# Tuning a nanobody against a hemerythrin-like protein

The target was a hemerythrin-like domain-containing protein from Pseudomonadota, of which the sequence here may be a single domain. The site was a mostly helical surface with a short loop, offering a mixture of hydrophobic and polar side chains.

Target sequence: MAYFTWSEELRVGNSFIDSDHQKLISLVNRLHDAMAQGHGKDILGKIFDELIRYTREHFTREEEHMQKIRYADFAAHKQEHDKLIKDVVDLQSKFNAGNGMLSVQVSGFLRNWLVNHIMKTDTKLASALQAA

Starting nanobody: QVQLVESGGGLVQAGGSLRLSCAASGSISIINSMGWYRQAPGKERELVAAINTGDGNTYYADSVKGRFTISRDNAKNTVYLQMNSLKPEDTAVYYCAALDFRRNTNYWGQGTQVTVSS

Co-folded model of the target and the binder:
Amino acid sequence: MAYFTWSEELRVGNSFIDSDHQKLISLVNRLHDAMAQGHGKDILGKIFDELIRYTREHFTREEEHMQKIRYADFAAHKQEHDKLIKDVVDLQSKFNAGNGMLSVQVSGFLRNWLVNHIMKTDTKLASALQAA
Amino acid sequence: QVQLVESGGGLVQAGGSLRLSCAASGSISIINSMGWYRQAPGKERELVAAINTGDGNTYYADSVKGRFTISRDNAKNTVYLQMNSLKPEDTAVYYCAALDFRRNTNYWGQGTQVTVSS
């Protein structure tokens, strides 16, 4: 069973958002599995880079749609996006500095953040996009 | 300041079992992970197992999966490493470690010897 399993309770009802979330979950699982297998810095670095790049792309897609519909909570939603990006980049930097104990923090941090962001913040955006 | 006290090491025959303990004291609220490293003579120290003190997420090195289990007693601020089906290649000094995530700093125990005879 995958570390972070997609469940229908995570579905927000917007096709691009749900598709991006499933890809993000798969990237979290790839990073978790690679860390659990003890893969070297180069392999982990590539997975980290892809995760950060895809997260930025996903957030950009959401923010562009928020701007198109003049979403009332845009500033607060973007602040959550900006904080996650900063935290993931900081985490990557700490991991690259050689602290292997961080591996058990990365997967849980990303899983918890995604679940909370999806259930509380992205559900509101998905509803607003549907009504527009 | 965190202090870590290990116990439970010793000599055991191949196929046997040992249980290591590591009790944390001091500023334990800053600890985000606890785990075990090991170092065999002539080799680098390697992470064996770790547990997130918040969500319980675990890590195991590939060489110990299915044989070793890390667990935690929150009330006692103690982690355990149950080592089953021990092999001579598991022979090493085992070190308890605790991570302060904010400072990116590990605290270390003094180490306990595990020797597995064939």
């Amino acid at each position: 069973m995958a570390y972070f399993t997609w469940s229908e309770e995570l579905r927000v009802g917007n096709s691009f958002i749900d598709s991006d979330h499933q890809k993000l979950i798969s990237l979290v699982n790839r990073l978790h599995d690679a860390m659990a297998q003890g893969h070297g810095k180069d392999i982990l670095g590539k997975i980290f880079d892809e995760l950060i790049r895809y997260t930025r792309e996903h957030f950009t897609r959401e923010e562009e749609h928020m701007q198109k519909i003049r979403y009332a909570d845009f500033a607060a939603h973007k602040q959550e996006h900006d904080k996650l990006i900063k935290d993931v980049v900081d985490l990557q930097s700490k991991f690259n500095a050689g602290n292997g104990m961080l591996s058990v923090q990365v997967s849980g941090f990303l899983r918890n953040w995604l679940v909370n962001h999806i259930m509380k913040t992205d559900t509101k955006l998905a509803s607003a996009l549907q009504a527009a | 300041q965190v202090q870590l006290v290990e116990s439970g090491g010793g000599l055991v025959q191949a196929g046997g079992s040992l249980r290591l303990s590591c009790a944390a004291s001091g500023s334990i609220s800053i600890i985000n992970s606890m785990g075990w490293y090991r170092q065999a003579p002539g080799k680098e120290r390697e992470l064996v197992a770790a547990i997130n003190t918040g969500d319980g997420n675990t890590y195991y090195a590939d060489s110990v999966k299915g044989r070793f289990t890390i667990s935690r007693d929150n009330a006692k601020n103690t982690v355990y490493l149950q080592m089953n089906s021990l092999k001579p290649e598991d022979t090493a000094v085992y070190y308890c470690a605790a991570l302060d995530f904010r400072r990116n700093t590990n605290y270390w125990g003094q180490g306990t010897q595990v020797t597995v005879s064939s």

Residues are numbered sequentially along each chain, without an antibody numbering scheme. Nothing was measured in the lab: every structure and every effect came from computational prediction.

In the starting model, the nanobody's three binding loops (CDR1, CDR2 and CDR3) all reached the target. CDR1 hydrogen-bonded to target Gln105, CDR2 gathered around target Val104, and CDR3 lay across target Leu91, Lys94, Asn99, Met101 and Leu102. Framework residues added packing against target Gly100 and Met101. Each variant was built on the best design so far and compared with it, and mutation names always refer to the nanobody.

## Gly35Phe

Should Gly35Phe be adopted, the model predicted, the target would be held more weakly. This CDR1 glycine had only grazed target Met101, and with phenylalanine there was no reliable docked structure. A ring might seem a natural partner for methionine, but it needs far more room than glycine, and that room was probably lacking.

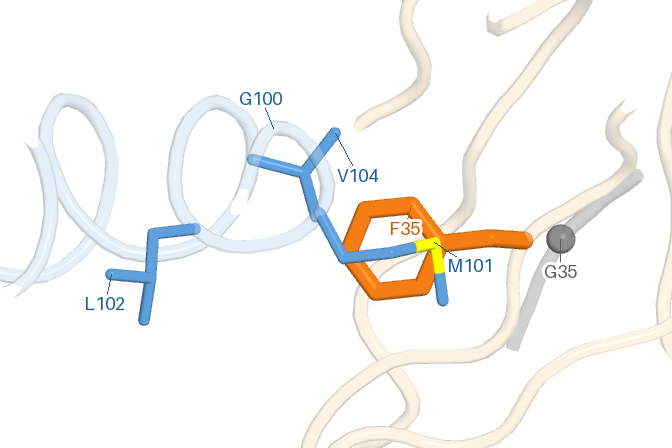
Gly35Phe overlaid on the earlier design's pose, with the old residue in gray, the new side chain in orange and target Gly100, Met101, Leu102 and Val104 in blue. Here and below, any dashes link polar atoms that lie close in one sampled model; some don't hold up in repeat predictions, and the text doesn't count them.

## Ser33Arg

When it came to Ser33Arg, predicted binding got worse. The CDR1 serine had hydrogen-bonded to target Gln105, whereas the arginine variant could not be placed with confidence. Arginine can donate hydrogen bonds too, but its long, charged side chain likely could not reproduce a bond made at serine's short reach.

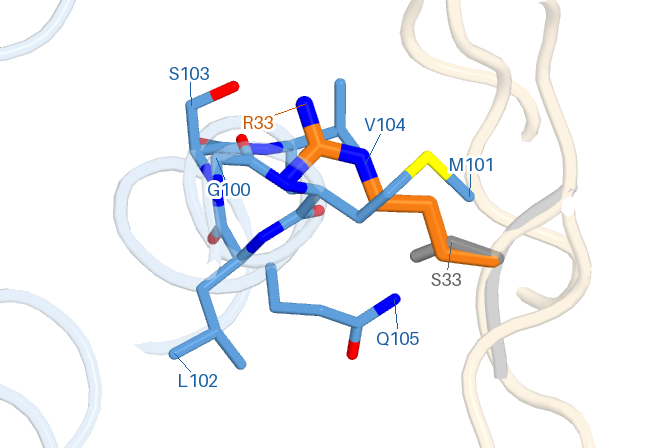
Ser33Arg overlaid on the earlier pose, beside the target stretch from Gly100 to Gln105.

## Asp100Arg

The Asp100Arg variant showed poorer predicted binding. This CDR3 aspartate had no consistent contact with the target, yet reversing its charge left the model unsure how the proteins met. The contacts did not explain the result.

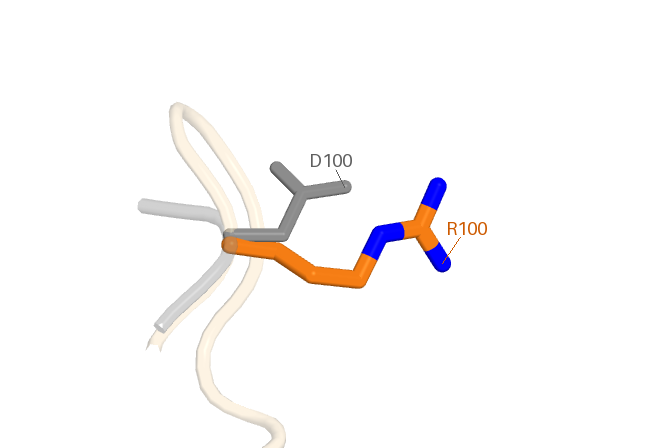
Asp100Arg overlaid on the earlier pose, with no target residue near enough to draw.

## Asp55His with Ala97Ser

With Asp55His and Ala97Ser adopted together, the target was expected to be held more weakly. Asp55 in CDR2 had brushed target Gly108 and Arg111, and Ala97 in CDR3 had brushed target Met101. The variant gave no dependable pose. Losing a negative charge near arginine or putting a hydroxyl beside methionine could each be unfavorable, but their effects could not be separated.

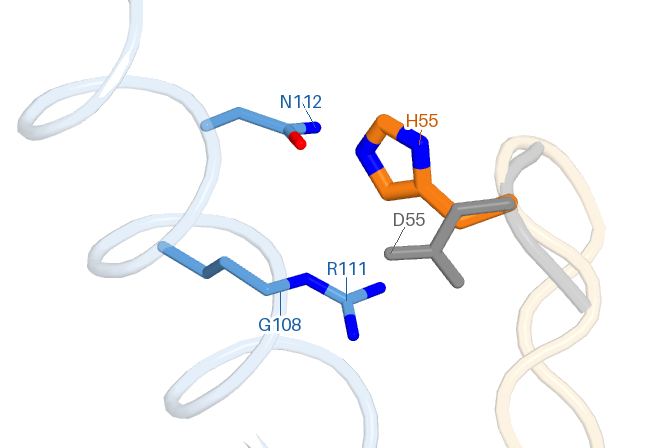
Asp55His overlaid on the earlier pose, near target Gly108, Arg111 and Asn112.

## Arg102Val

As for Arg102Val, computed binding improved, and this became the best design so far. Both the old and the new CDR3 side chain lay at the fringe of target Lys94, and the hydrogen bond from nanobody Asn104 to target Asn99 disappeared. Direct contacts therefore did not account for the gain. One possibility is that removing a positive charge near the lysine eased repulsion.

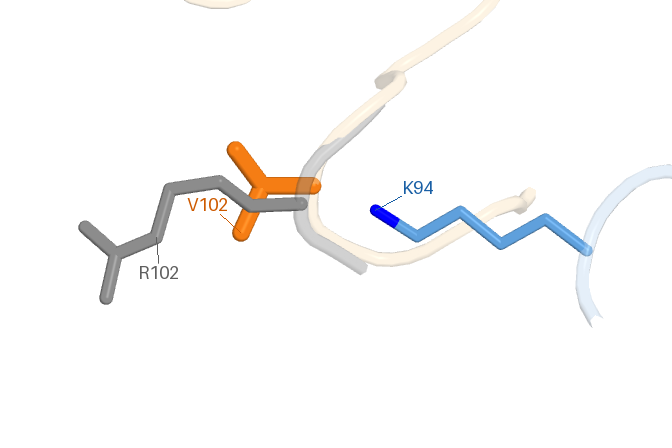
Arg102Val beside target Lys94.

## Ala97Val

The Ala97Val variant showed weaker modelled binding and was set aside. With Val102 in place, nanobody Ala97 already packed against target Met101, and valine did the same. Nanobody Ala50 gained packing on that methionine, and nanobody Asn104 recovered its bond to target Asn99. However, nanobody Asn57 lost its hydrogen bond to the backbone of target Val104, which may have outweighed those gains in this background.

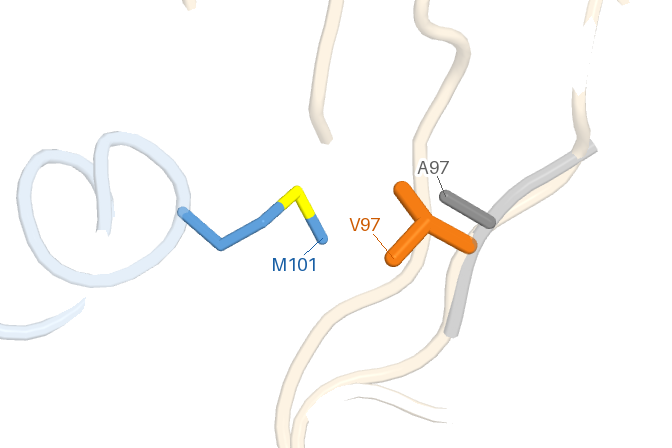
Ala97Val beside target Met101.

## Ala97Gly

Were Ala97Gly adopted, the predicted hold on the target would be far weaker. Alanine's methyl group had rested against target Met101, and without it no convincing complex emerged. Glycine removes that hydrophobic surface and makes the backbone more flexible, either of which could have unsettled the base of CDR3.

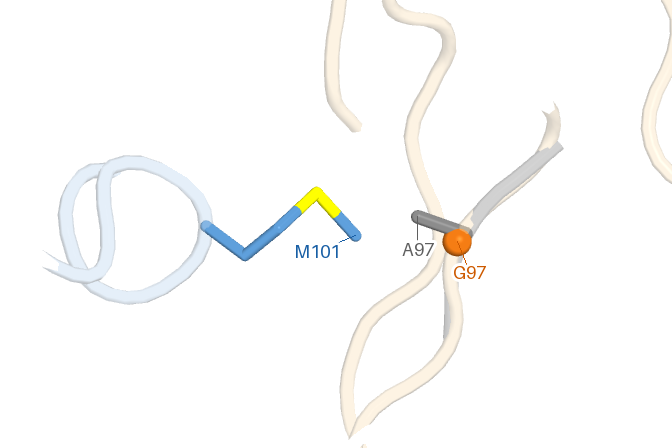
Ala97Gly overlaid on the earlier pose, next to target Met101.

## Asn106Tyr

When it came to Asn106Tyr, predicted binding got much worse. The CDR3 asparagine had hydrogen-bonded to Asn99 in the target's loop, while the tyrosine variant had no trustworthy pose. Asparagine's compact amide can both donate and accept hydrogen bonds. Tyrosine carries its hydroxyl at the far end of a rigid ring, probably too far out to substitute.

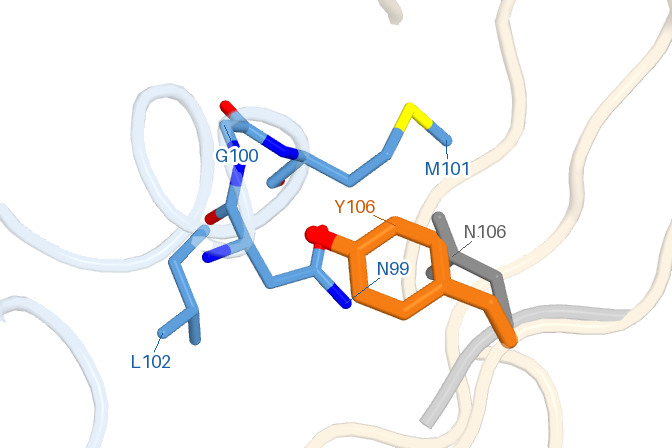
Asn106Tyr overlaid on the earlier pose, near target Asn99, Gly100, Met101 and Leu102.

## Gly35Ser

The Gly35Ser variant showed far poorer predicted binding. Glycine had made only glancing contact with target Met101, but even this small replacement left the docking uncertain. Since a large hydrophobic residue and a small polar one both fared badly, the position seemed to need glycine itself, perhaps to leave space for the methionine or to preserve the local backbone shape.

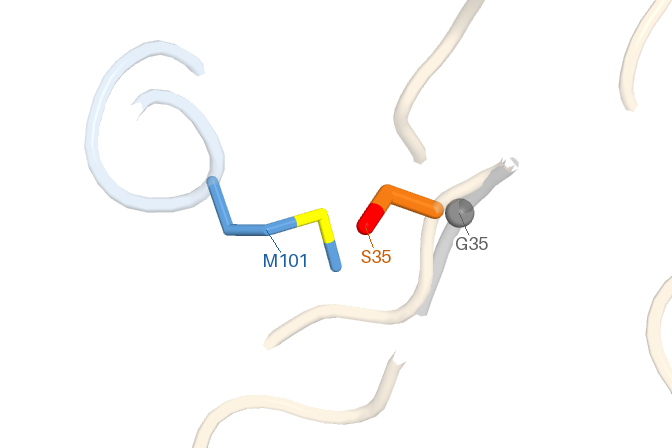
Gly35Ser overlaid on the earlier pose, next to target Met101.

## Leu99Tyr

With Leu99Tyr adopted, the target was predicted to be held more tightly, so the mutation joined Arg102Val in the best design so far. The CDR3 leucine had packed against target Met101 and Leu102. Tyrosine kept those contacts and extended to target Asn99 and Gln105, while nanobody Phe101 gained packing against target Phe109. A broad ring with a polar tip plausibly suited this hydrophobic patch bordered by amides.

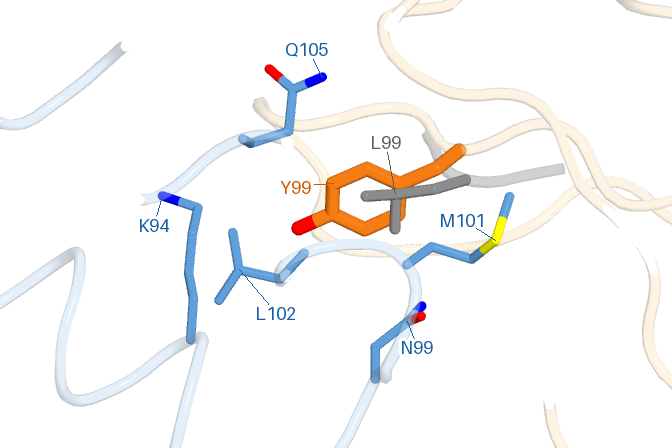
Leu99Tyr among target Lys94, Asn99, Met101, Leu102 and Gln105.

## Thr58Ala

As for Thr58Ala, computed binding stayed about where it was, and threonine was kept. Either side chain at this CDR2 position made only marginal contact with target Val104. Threonine's hydroxyl and branching apparently contributed little to the interface.

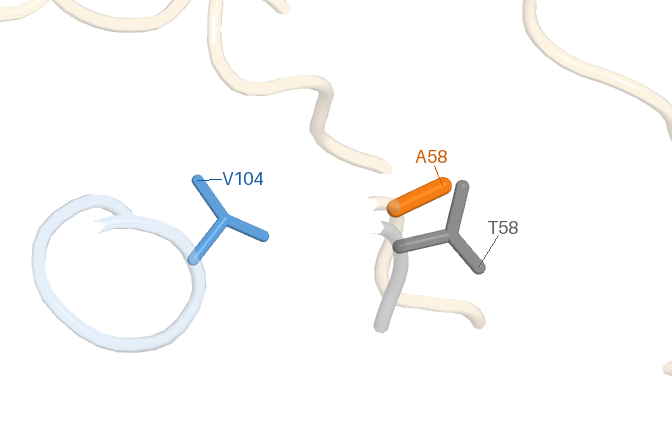
Thr58Ala near target Val104.

## Ile51Phe

The Ile51Phe variant showed poorer modelled binding. Like isoleucine, phenylalanine at this CDR2 position scarcely reached target Val104, although nanobody Ser33 gained packing against target Met101. The contacts offered no reason for the decline. This residue usually points into a nanobody's core, so the larger ring may have disturbed the support for CDR2.

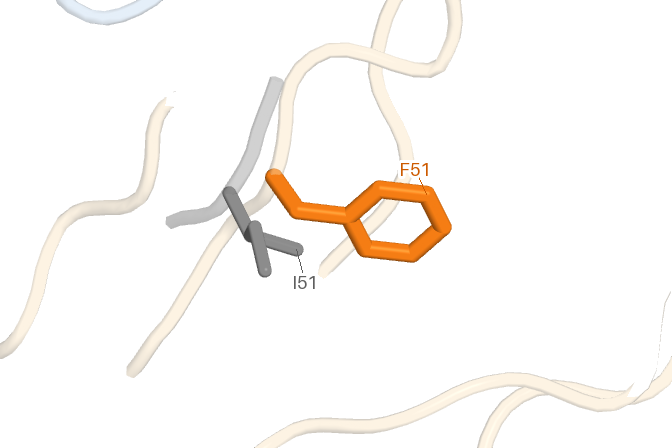
Ile51Phe, with no target residue close enough to be shown.

## Asn57Glu

Should Asn57Glu be adopted, the target was expected to be held far more weakly. The CDR2 asparagine had hydrogen-bonded to the backbone of target Val104, and the glutamate variant yielded no credible arrangement. Glutamate is longer, negatively charged and normally unable to donate a side-chain hydrogen bond, so it probably could not take over the amide's role.

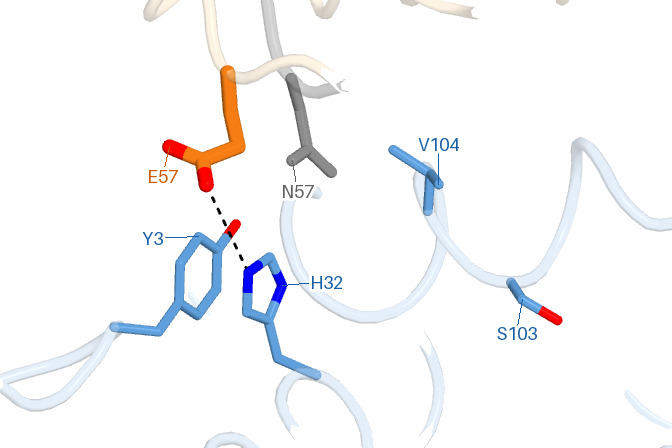
Asn57Glu overlaid on the earlier pose, near target Tyr3, His32, Ser103 and Val104.

## Ala97Val with Asp100Arg

When it came to Ala97Val and Asp100Arg together, predicted binding got better, and both were carried forward. Nanobody Ala97 now only skimmed target Met101, whereas valine packed against it, as did nanobody Ala50. Nanobody Asn104 gained a backbone hydrogen bond to target Asn99, and this time Asn57 kept its bond to target Val104. Arg100, like the aspartate before it, had no lasting target contact.

Each mutation had been unfavorable alone, but in earlier designs that lacked Tyr99. The improvement could have come from their pairing or from the changed surroundings, so neither could take the credit.

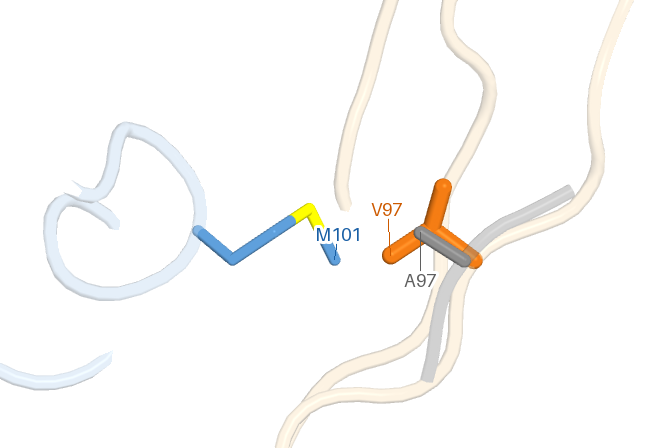
The Ala97Val mutation of this pair, beside target Met101.

## Phe101Leu

The Phe101Leu variant showed weaker predicted binding and was not kept. The CDR3 phenylalanine had packed against target Leu91, Lys94, Leu102, Gln105 and Phe109. Leucine made only a backbone hydrogen bond to target Lys94, and nanobody Asn104 lost its backbone bond to target Asn99. Although also hydrophobic, leucine seemed to lack the reach and flat face needed to span this patch.

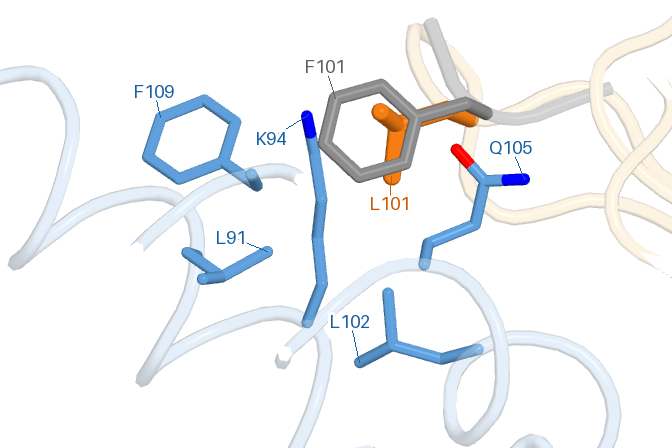
Phe101Leu among target Leu91, Lys94, Leu102, Gln105 and Phe109.

## The resulting design

The best design overall carried Ala97Val, Leu99Tyr, Asp100Arg and Arg102Val, all in CDR3. Its predicted binding was far better than that of the start, though the modelled interface was only moderately confident.

Final nanobody: QVQLVESGGGLVQAGGSLRLSCAASGSISIINSMGWYRQAPGKERELVAAINTGDGNTYYADSVKGRFTISRDNAKNTVYLQMNSLKPEDTAVYYCVAYRFVRNTNYWGQGTQVTVSS

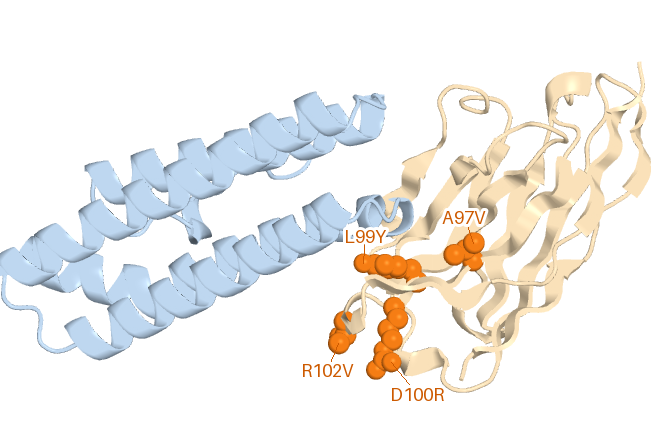
The whole final complex, with the target in pale blue, the nanobody in pale orange and the side chains that differ from the start as orange spheres.

## What this target wants from a binder

The predictions favored close hydrophobic packing around target Met101, supplied by nanobody Tyr37, Ala50, Val97 and Tyr99. Nanobody position 97 needed a small nonpolar side chain, with the choice between alanine and valine depending on the surrounding sequence. Aromatic rings were preferred to leucine at nanobody positions 99 and 101, where they covered target Leu102 and Gln105 and, through Phe101, reached target Leu91 and Phe109.

Around this packing, the models favored short polar side chains: nanobody Ser33 for target Gln105, Asn57 for the backbone of target Val104, and Asn106 for target Asn99. Nanobody Asn52 and Asn104 also made hydrogen bonds but were never varied. Near target Lys94, valine was preferred to arginine at nanobody position 102, while position 58 tolerated alanine.

The predictions argued against replacing nanobody Gly35, putting glycine at 97, enlarging Ile51 to a ring, or exchanging the short hydrogen-bonding residues for bulky or charged ones. Arginine at nanobody position 100 was favored only alongside the other CDR3 mutations, so a mutation's outcome in one background should not be assumed to hold in another.